The target was the regulatory protein RecX from unclassified Betaproteobacteria.

Target sequence: MLEERKKLKAKAIRLLSRREYSTSNLKKKLLDYGHSFSPEVSLETVESVIDELKSNGWLSDARAVESLINQKISRCGMIKLRVELNKLEVEHELIENYLRKIKSSEYQRAFELLIKRYKHAPIKQKEIISQKNFLMRRGFDFDICKRAVDDRSNQMDEKLLNE

Starting minibinder sequence: SDEEAEMASVMLSLLRALNRGQAPADDDDESDEPETEANKRTRTERVRSIAEYVLAQAEETEELRALLAALRRRLRELEAQQ

Co-folded model of the target and the binder:
Amino acid sequence: MLEERKKLKAKAIRLLSRREYSTSNLKKKLLDYGHSFSPEVSLETVESVIDELKSNGWLSDARAVESLINQKISRCGMIKLRVELNKLEVEHELIENYLRKIKSSEYQRAFELLIKRYKHAPIKQKEIISQKNFLMRRGFDFDICKRAVDDRSNQMDEKLLNE
Amino acid sequence: SDEEAEMASVMLSLLRALNRGQAPADDDDESDEPETEANKRTRTERVRSIAEYVLAQAEETEELRALLAALRRRLRELEAQQ
Repeated sequence: MLEERKKLKAKAIRLLSRREYSTSNLKKKLLDYGHSFSPEVSLETVESVIDELKSNGWLSDARAVESLINQKISRCGMIKLRVELNKLEVEHELIENYLRKIKSSEYQRAFELLIKRYKHAPIKQKEIISQKNFLMRRGFDFDICKRAVDDRSNQMDEKLLNE
Repeated sequence: SDEEAEMASVMLSLLRALNRGQAPADDDDESDEPETEANKRTRTERVRSIAEYVLAQAEETEELRALLAALRRRLRELEAQQ
């Protein structure tokens, strides 16, 4: 019905005004919302609204991927970014295209995150393990975690020696 | 009319979106990181486009006119922050 479609579109506009959505995720929200006031809301009606939002330029899977990366890249490694991006349920190649662009910066991002989180370089074995675990929880690759923590420890020693 | 009330409600939602920033994701592990400038710029432009669409669809009422003025003022403020 036209009334159902109008309600779905208004809801979608409100959601999109606050953040980006993937097509799949917005479709799910609109189905759930539509069924809250009319169990008979059809998938075709929701898809018609989705198509209109895309034609207006308000809905884009690429922007949803880009927005999520922009928001999380400073504190998440590639493993966690991939997990979060998979939740958008977009085409796999779209995710891989964006991830390829940011893979080379993973080490530098891990190193900078350590500096922000821990005021002191790790000296004791317990500190080294703790900082590696912190990065692993953020989804950094194991080799990246090891390199970043080891390099930080060595950088502090060099700084003290060059006093 | 019901249509005019709905358009005013949508416009109010747009203004609130510009004032409150990006909505939290449905992910409850998210820290309270501020919206990035790139995401803010993209979202602000989308809100402007939606507001223009709403204006094209609606008969102008006193309430809608007031909300539009408030929204245009807020958009100018955000652009000045660049």

Nothing was tested at the bench: all structures and effects on binding were computed.

## Round 1: D2E

The first template, the design against which a variant was judged, was the starting binder. D2E lengthened an acidic side chain in its first helix that had no steady target contact. According to the prediction, the variant bound no differently from the template. E2 found no partner either, and the mutation was dropped.

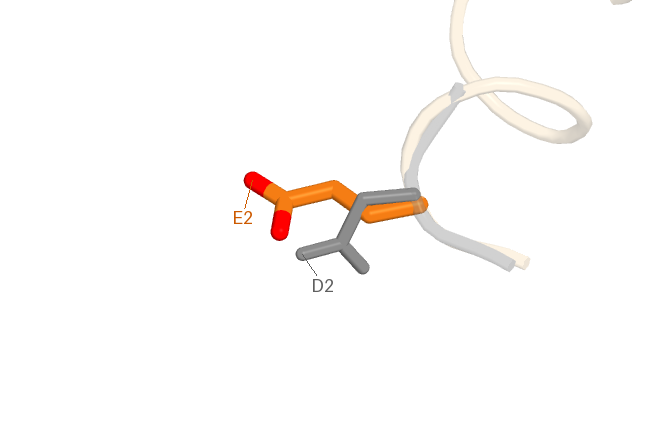
D2E is shown with the old side chain gray and the new one orange; target residues, blue in the close-ups, are too distant to be drawn here. The close-ups each come from a single predicted structure, whose polar contacts are dashed; a bond that most other predictions lack is treated as absent in the text.

## Round 2: A23E, E35H and R43E

In the binder's loop, A23 grazed target R18 and E35 grazed target Q71. R43, in the second helix, packed against target S17 and R18 and hydrogen-bonded to the S17 backbone. The model indicated severely impaired binding for the triple mutant, which could not be placed reliably. Glutamate cannot donate the hydrogen bond that R43 supplied, a plausible but unisolated cause.

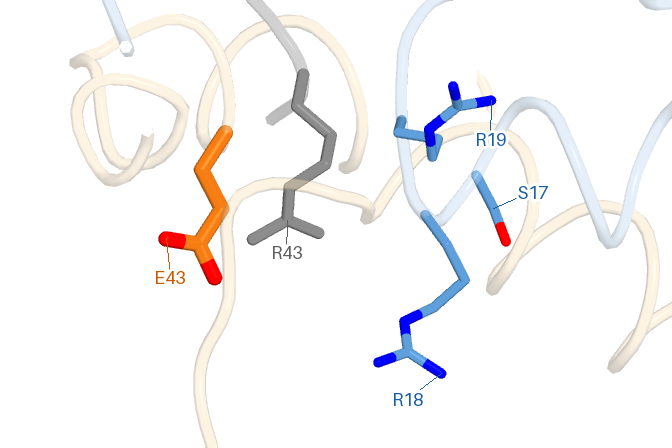
R43E is shown near target S17, R18 and R19, with the variant laid onto the earlier design's pose.

## Round 3: L14F and S49Y

Both mutations introduced aromatic rings. Binder L14, in the first helix, lightly touched target I13 and S17, while S49, in the second, hydrogen-bonded to target W58. Versus the template, the variant was probably a far weaker binder. No dependable pose emerged; either ring may have been too bulky for its site.

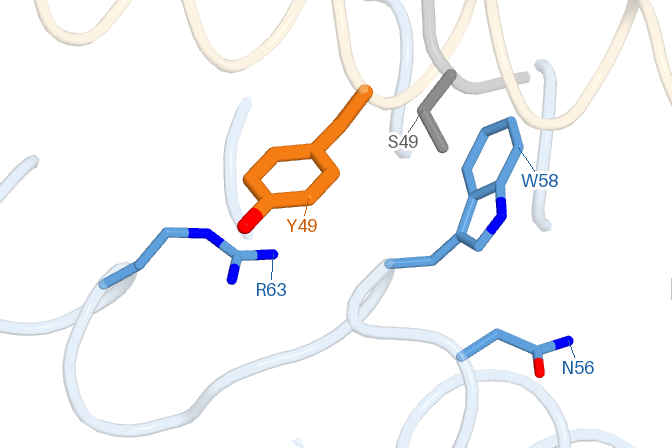
S49Y is shown with target N56, W58 and R63.

## Round 4: A23Q and N39Q

Alongside A23Q, at the loop position skimming target R18, N39Q lengthened a second-helix residue that packed on target S67 and hydrogen-bonded to S67 and N70. With these mutations, predicted binding appeared greatly diminished. Q23 had no steady partner, and Q39 merely packed on N70. Binder P34 and T36 lost target Q71, although E33 now touched it, and binder R43 lost its backbone hydrogen bond. The extra methylene at position 39 may have displaced the amide from its partners.

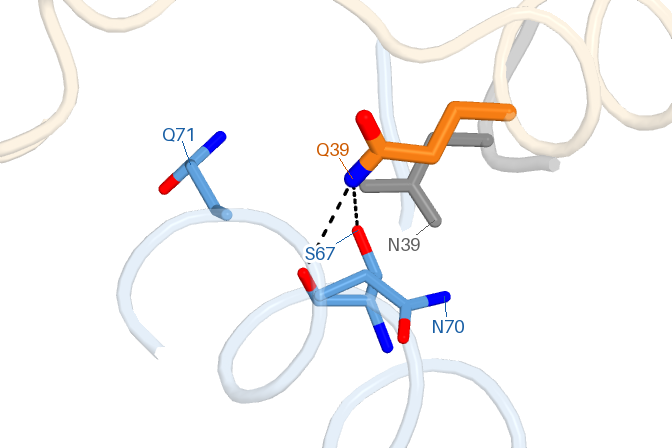
N39Q is shown with target S67, N70 and Q71.

## Round 5: D26E

Binder D26 lay in the loop without a steady target contact. The D26E variant was predicted to bind about as well as the template and was not retained. E26 formed a salt bridge with target K29, while binder D28 and E30 gained bridges to target K72 and R138. Such pairs on a presumably mobile, solvated loop may contribute little.

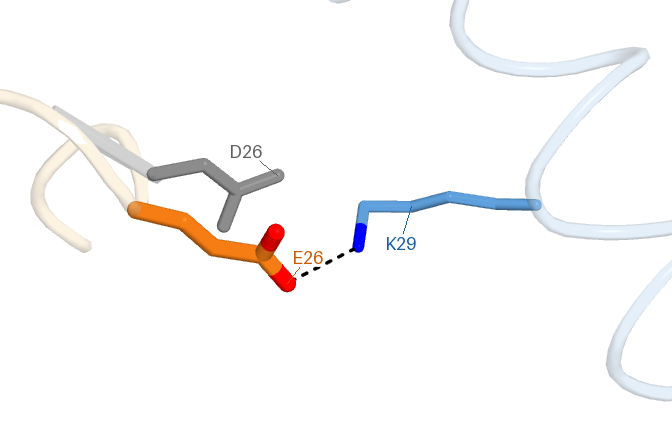
D26E is shown with target K29.

## Round 6: A17E, N39M and Y53F

Binder A17, in the first helix, packed on target S17, and N39 hydrogen-bonded to target S67 and N70. Y53, in the second helix, rested on target W58 and hydrogen-bonded to K9. For the three mutations together, the model returned strongly impaired binding and no trustworthy pose. Methionine and phenylalanine removed hydrogen-bonding groups, and glutamate added bulk and charge at a close contact, so any could have contributed.

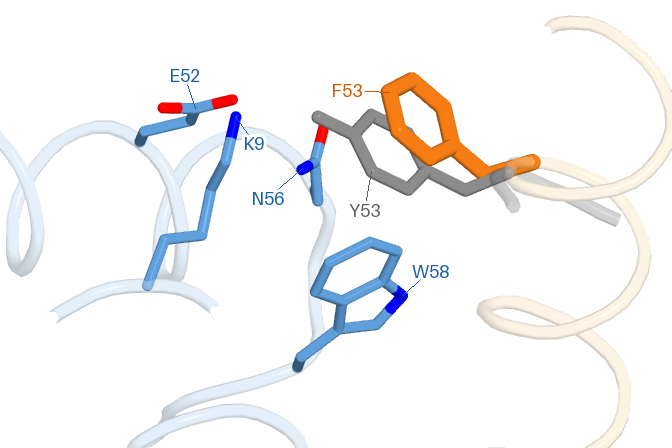
Y53F is shown near target K9, E52, N56 and W58, with the variant superposed on the earlier design's pose.

## Round 7: E35D and R46Q

Binder E35 only brushed target Q71. R46, in the second helix, hydrogen-bonded to the backbone of target L16 and R19, packed on L16 and W58, and formed a salt bridge with E20, though it lay near the like-charged R63. Against the template, the double mutant was probably much the weaker binder.

D35 still brushed Q71. Q46 kept the W58 packing and hydrogen-bonded to R63 and the W58 backbone, but lost L16, R19 and E20; binder T36, R43 and V47 also lost contacts. The shorter, neutral amide apparently could not replace arginine's reach and charge, although R46Q was not tested alone.

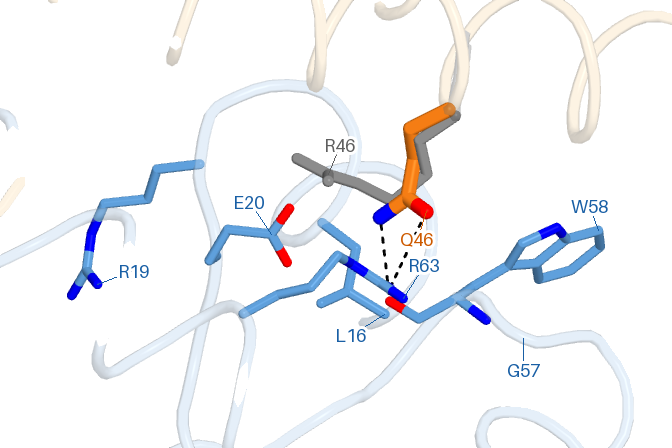
R46Q is shown with target L16, R19, E20, G57, W58 and R63.

## Round 8: L14Q and Y53W

L14Q made a binder residue bordering target I13 and S17 polar, and Y53W enlarged the ring that contacted target K9 and W58. In their presence, modelled binding appeared sharply reduced. With no reliable pose, the loss of leucine's hydrophobicity could not be distinguished from that of tyrosine's hydroxyl and shape.

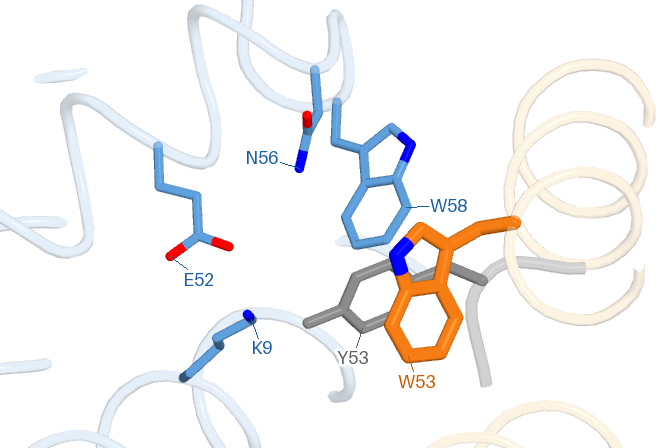
Y53W is shown with target K9, E52, N56 and W58.

## Round 9: E6D

E6, in the binder's first helix, made glancing contact with target K6 and A10. According to the prediction, E6D left binding essentially unchanged. The shorter D6 had no steady contact, suggesting that glutamate's reach had added little. The starting design remained the template.

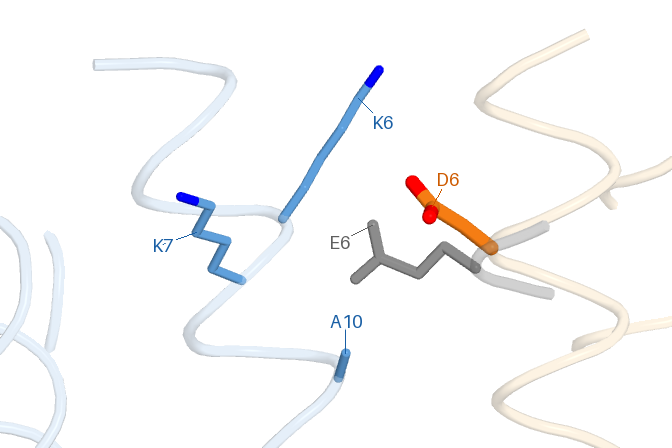
E6D is shown with target K6, K7 and A10.

## Round 10: S13R and D26N

Binder S13, in the first helix, packed against target R14, whereas D26 had no regular partner. The model reported heavily impaired binding for S13R with D26N, and the pose was uncertain. Placing a long, positive side chain against a target arginine seemed the likelier cause, through crowding or repulsion.

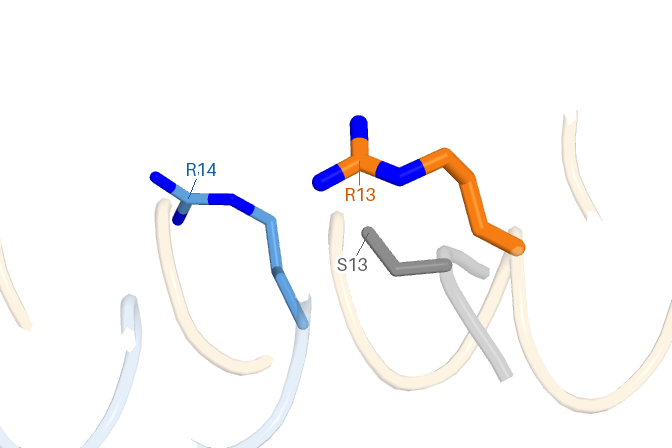
S13R is shown with target R14.

## Round 11: A17D, D26G and T36G

Binder A17 rested on target S17; in the loop, D26 had no steady contact and T36 packed on target Q71. Versus the template, this variant was probably the weaker binder. D17 hydrogen-bonded to S17 and packed on S17 and R18, but neither glycine engaged the target. Binder P34 and R43 lost hydrogen bonds, and R46 exchanged packing on target L16 for E20. A looser loop or crowding at position 17 may have outweighed the gains.

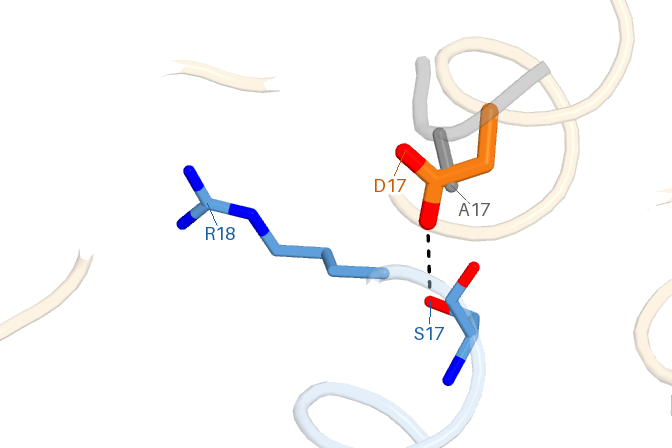
A17D is shown with target S17 and R18.

## Round 12: E6I

E6I placed a branched hydrocarbon where binder glutamate had skimmed target K6 and A10. In its presence, predicted binding appeared enhanced, and the variant became the template. I6 packed on target K7, although binder R43 lost its hydrogen bond to the target S17 backbone. Since aspartate had changed little, the gain plausibly came from nonpolar contact with the aliphatic stem of lysine.

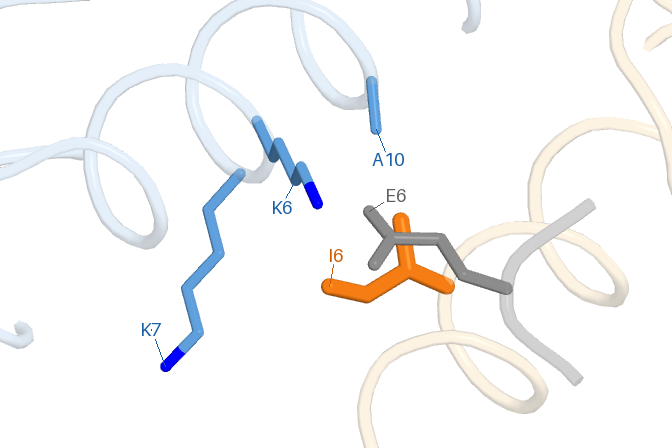
E6I is shown with target K6, K7 and A10.

## Round 13: A17K

A17K replaced the binder methyl group lying against target S17 with a long, positive side chain. The variant was predicted to bind far worse than the template. K17 made no steady target contact. This single mutation suggested that the site had little room, in keeping with the earlier acidic variants; repulsion from target R18 may have added to the cost.

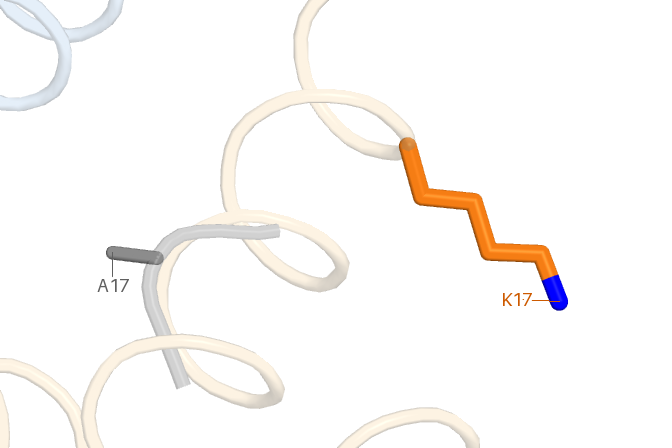
A17K is shown with the old binder laid onto the new pose and no target residue close enough to draw.

## Round 14: D2E and I6V

D2E returned at the unengaged binder position 2, together with I6V, which shortened the residue packing on target K7. The model indicated improved binding, and both mutations were carried forward. E2 now formed a salt bridge with K7, while V6 just touched target A10. Binder R43 lost its packing on target S17, and R46 its hydrogen bond to target R19. D2E had been neutral beside E6, so valine may have left K7 available to E2, but neither mutation was isolated on this template.

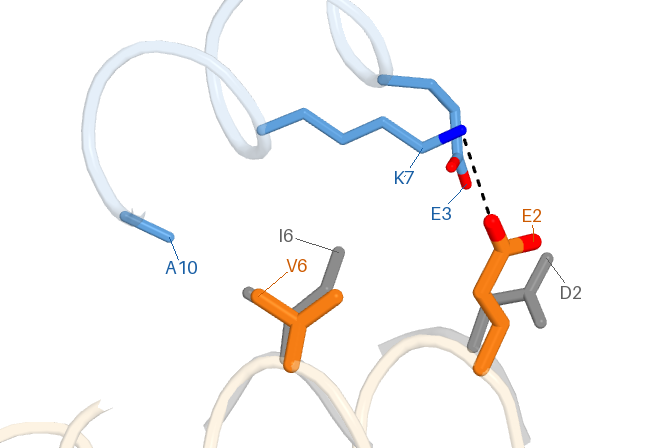
I6V and D2E are shown with target E3, K7 and A10.

## Round 15: S13H, R46H and S49I

Binder S13 packed on target R14, R46 engaged target L16, E20 and W58, and S49 hydrogen-bonded to W58. Relative to the template, the triple mutant was probably a far poorer binder, and it had no credible pose. Histidine is bulkier than serine and lacks arginine's reach and dependable charge, while isoleucine has no hydroxyl; each was a possible cause.

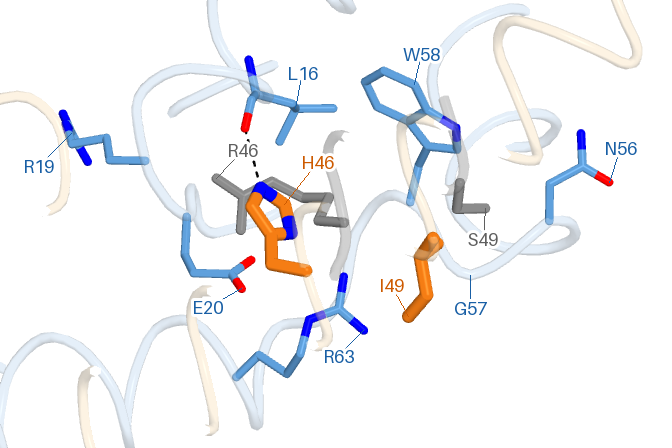
R46H and S49I are shown with target L16, R19, E20, N56, G57, W58 and R63.

## Round 16: M11L, S13A and A17G

All three mutations lay in the binder's first helix, where M11 had no steady contact, S13 packed on target R14 and A17 on target S17. With them, predicted binding appeared stronger, and all were retained.

L11 remained unengaged. A13 kept the R14 packing and added a backbone hydrogen bond to S17, which G17 scarcely touched. Binder S9 gained a hydrogen bond to target R14, and L14 packed on target I13. R46 regained its bond to the target R19 backbone and no longer lay close to R63. Smaller side chains may have let the helix settle closer, although no single mutation could be credited.

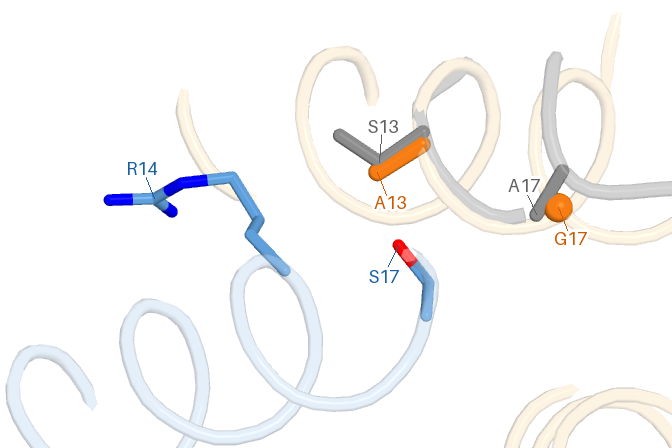
S13A and A17G are shown with target R14 and S17.

## What the predictions favored

The best design carried D2E, E6V, M11L, S13A and A17G. It had a confidently modelled interface and was predicted to bind far better than the starting design.

Final sequence: SEEEAVMASVLLALLRGLNRGQAPADDDDESDEPETEANKRTRTERVRSIAEYVLAQAEETEELRALLAALRRRLRELEAQQ

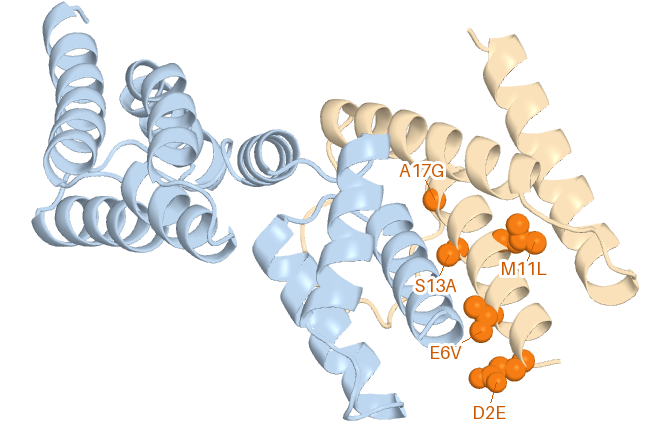
The whole final complex is shown with the target pale blue, the binder pale orange and side chains differing from the start as orange spheres.

The predictions favored a first helix with small residues at positions 13 and 17, facing target R14 and S17, and a branched nonpolar residue at position 6. Binder E2 and E3 complemented target K7 and K6, while V10 and L14 packed on target A10 and I13.

The second helix carried much of the interface and kept its original side chains. These were asparagine at 39 for target S67 and N70, arginine at 43 against R18, and arginine at 46 for E20 and the L16 and R19 backbone. Binder V47 packed on target S17, and S49, I50 and Y53 surrounded target W58, with Y53 also hydrogen-bonding to K9 and E52. The loop added contacts with target R18, R19, Q71 and R75, but extra salt bridges from it brought no predicted gain in round 5.

The clearest change to avoid was lysine at binder position 17. On the weaker evidence of combined mutations, the predictions also disfavored bulk at 13, acids at 17, and replacement of L14, N39, R43, R46, S49 or Y53.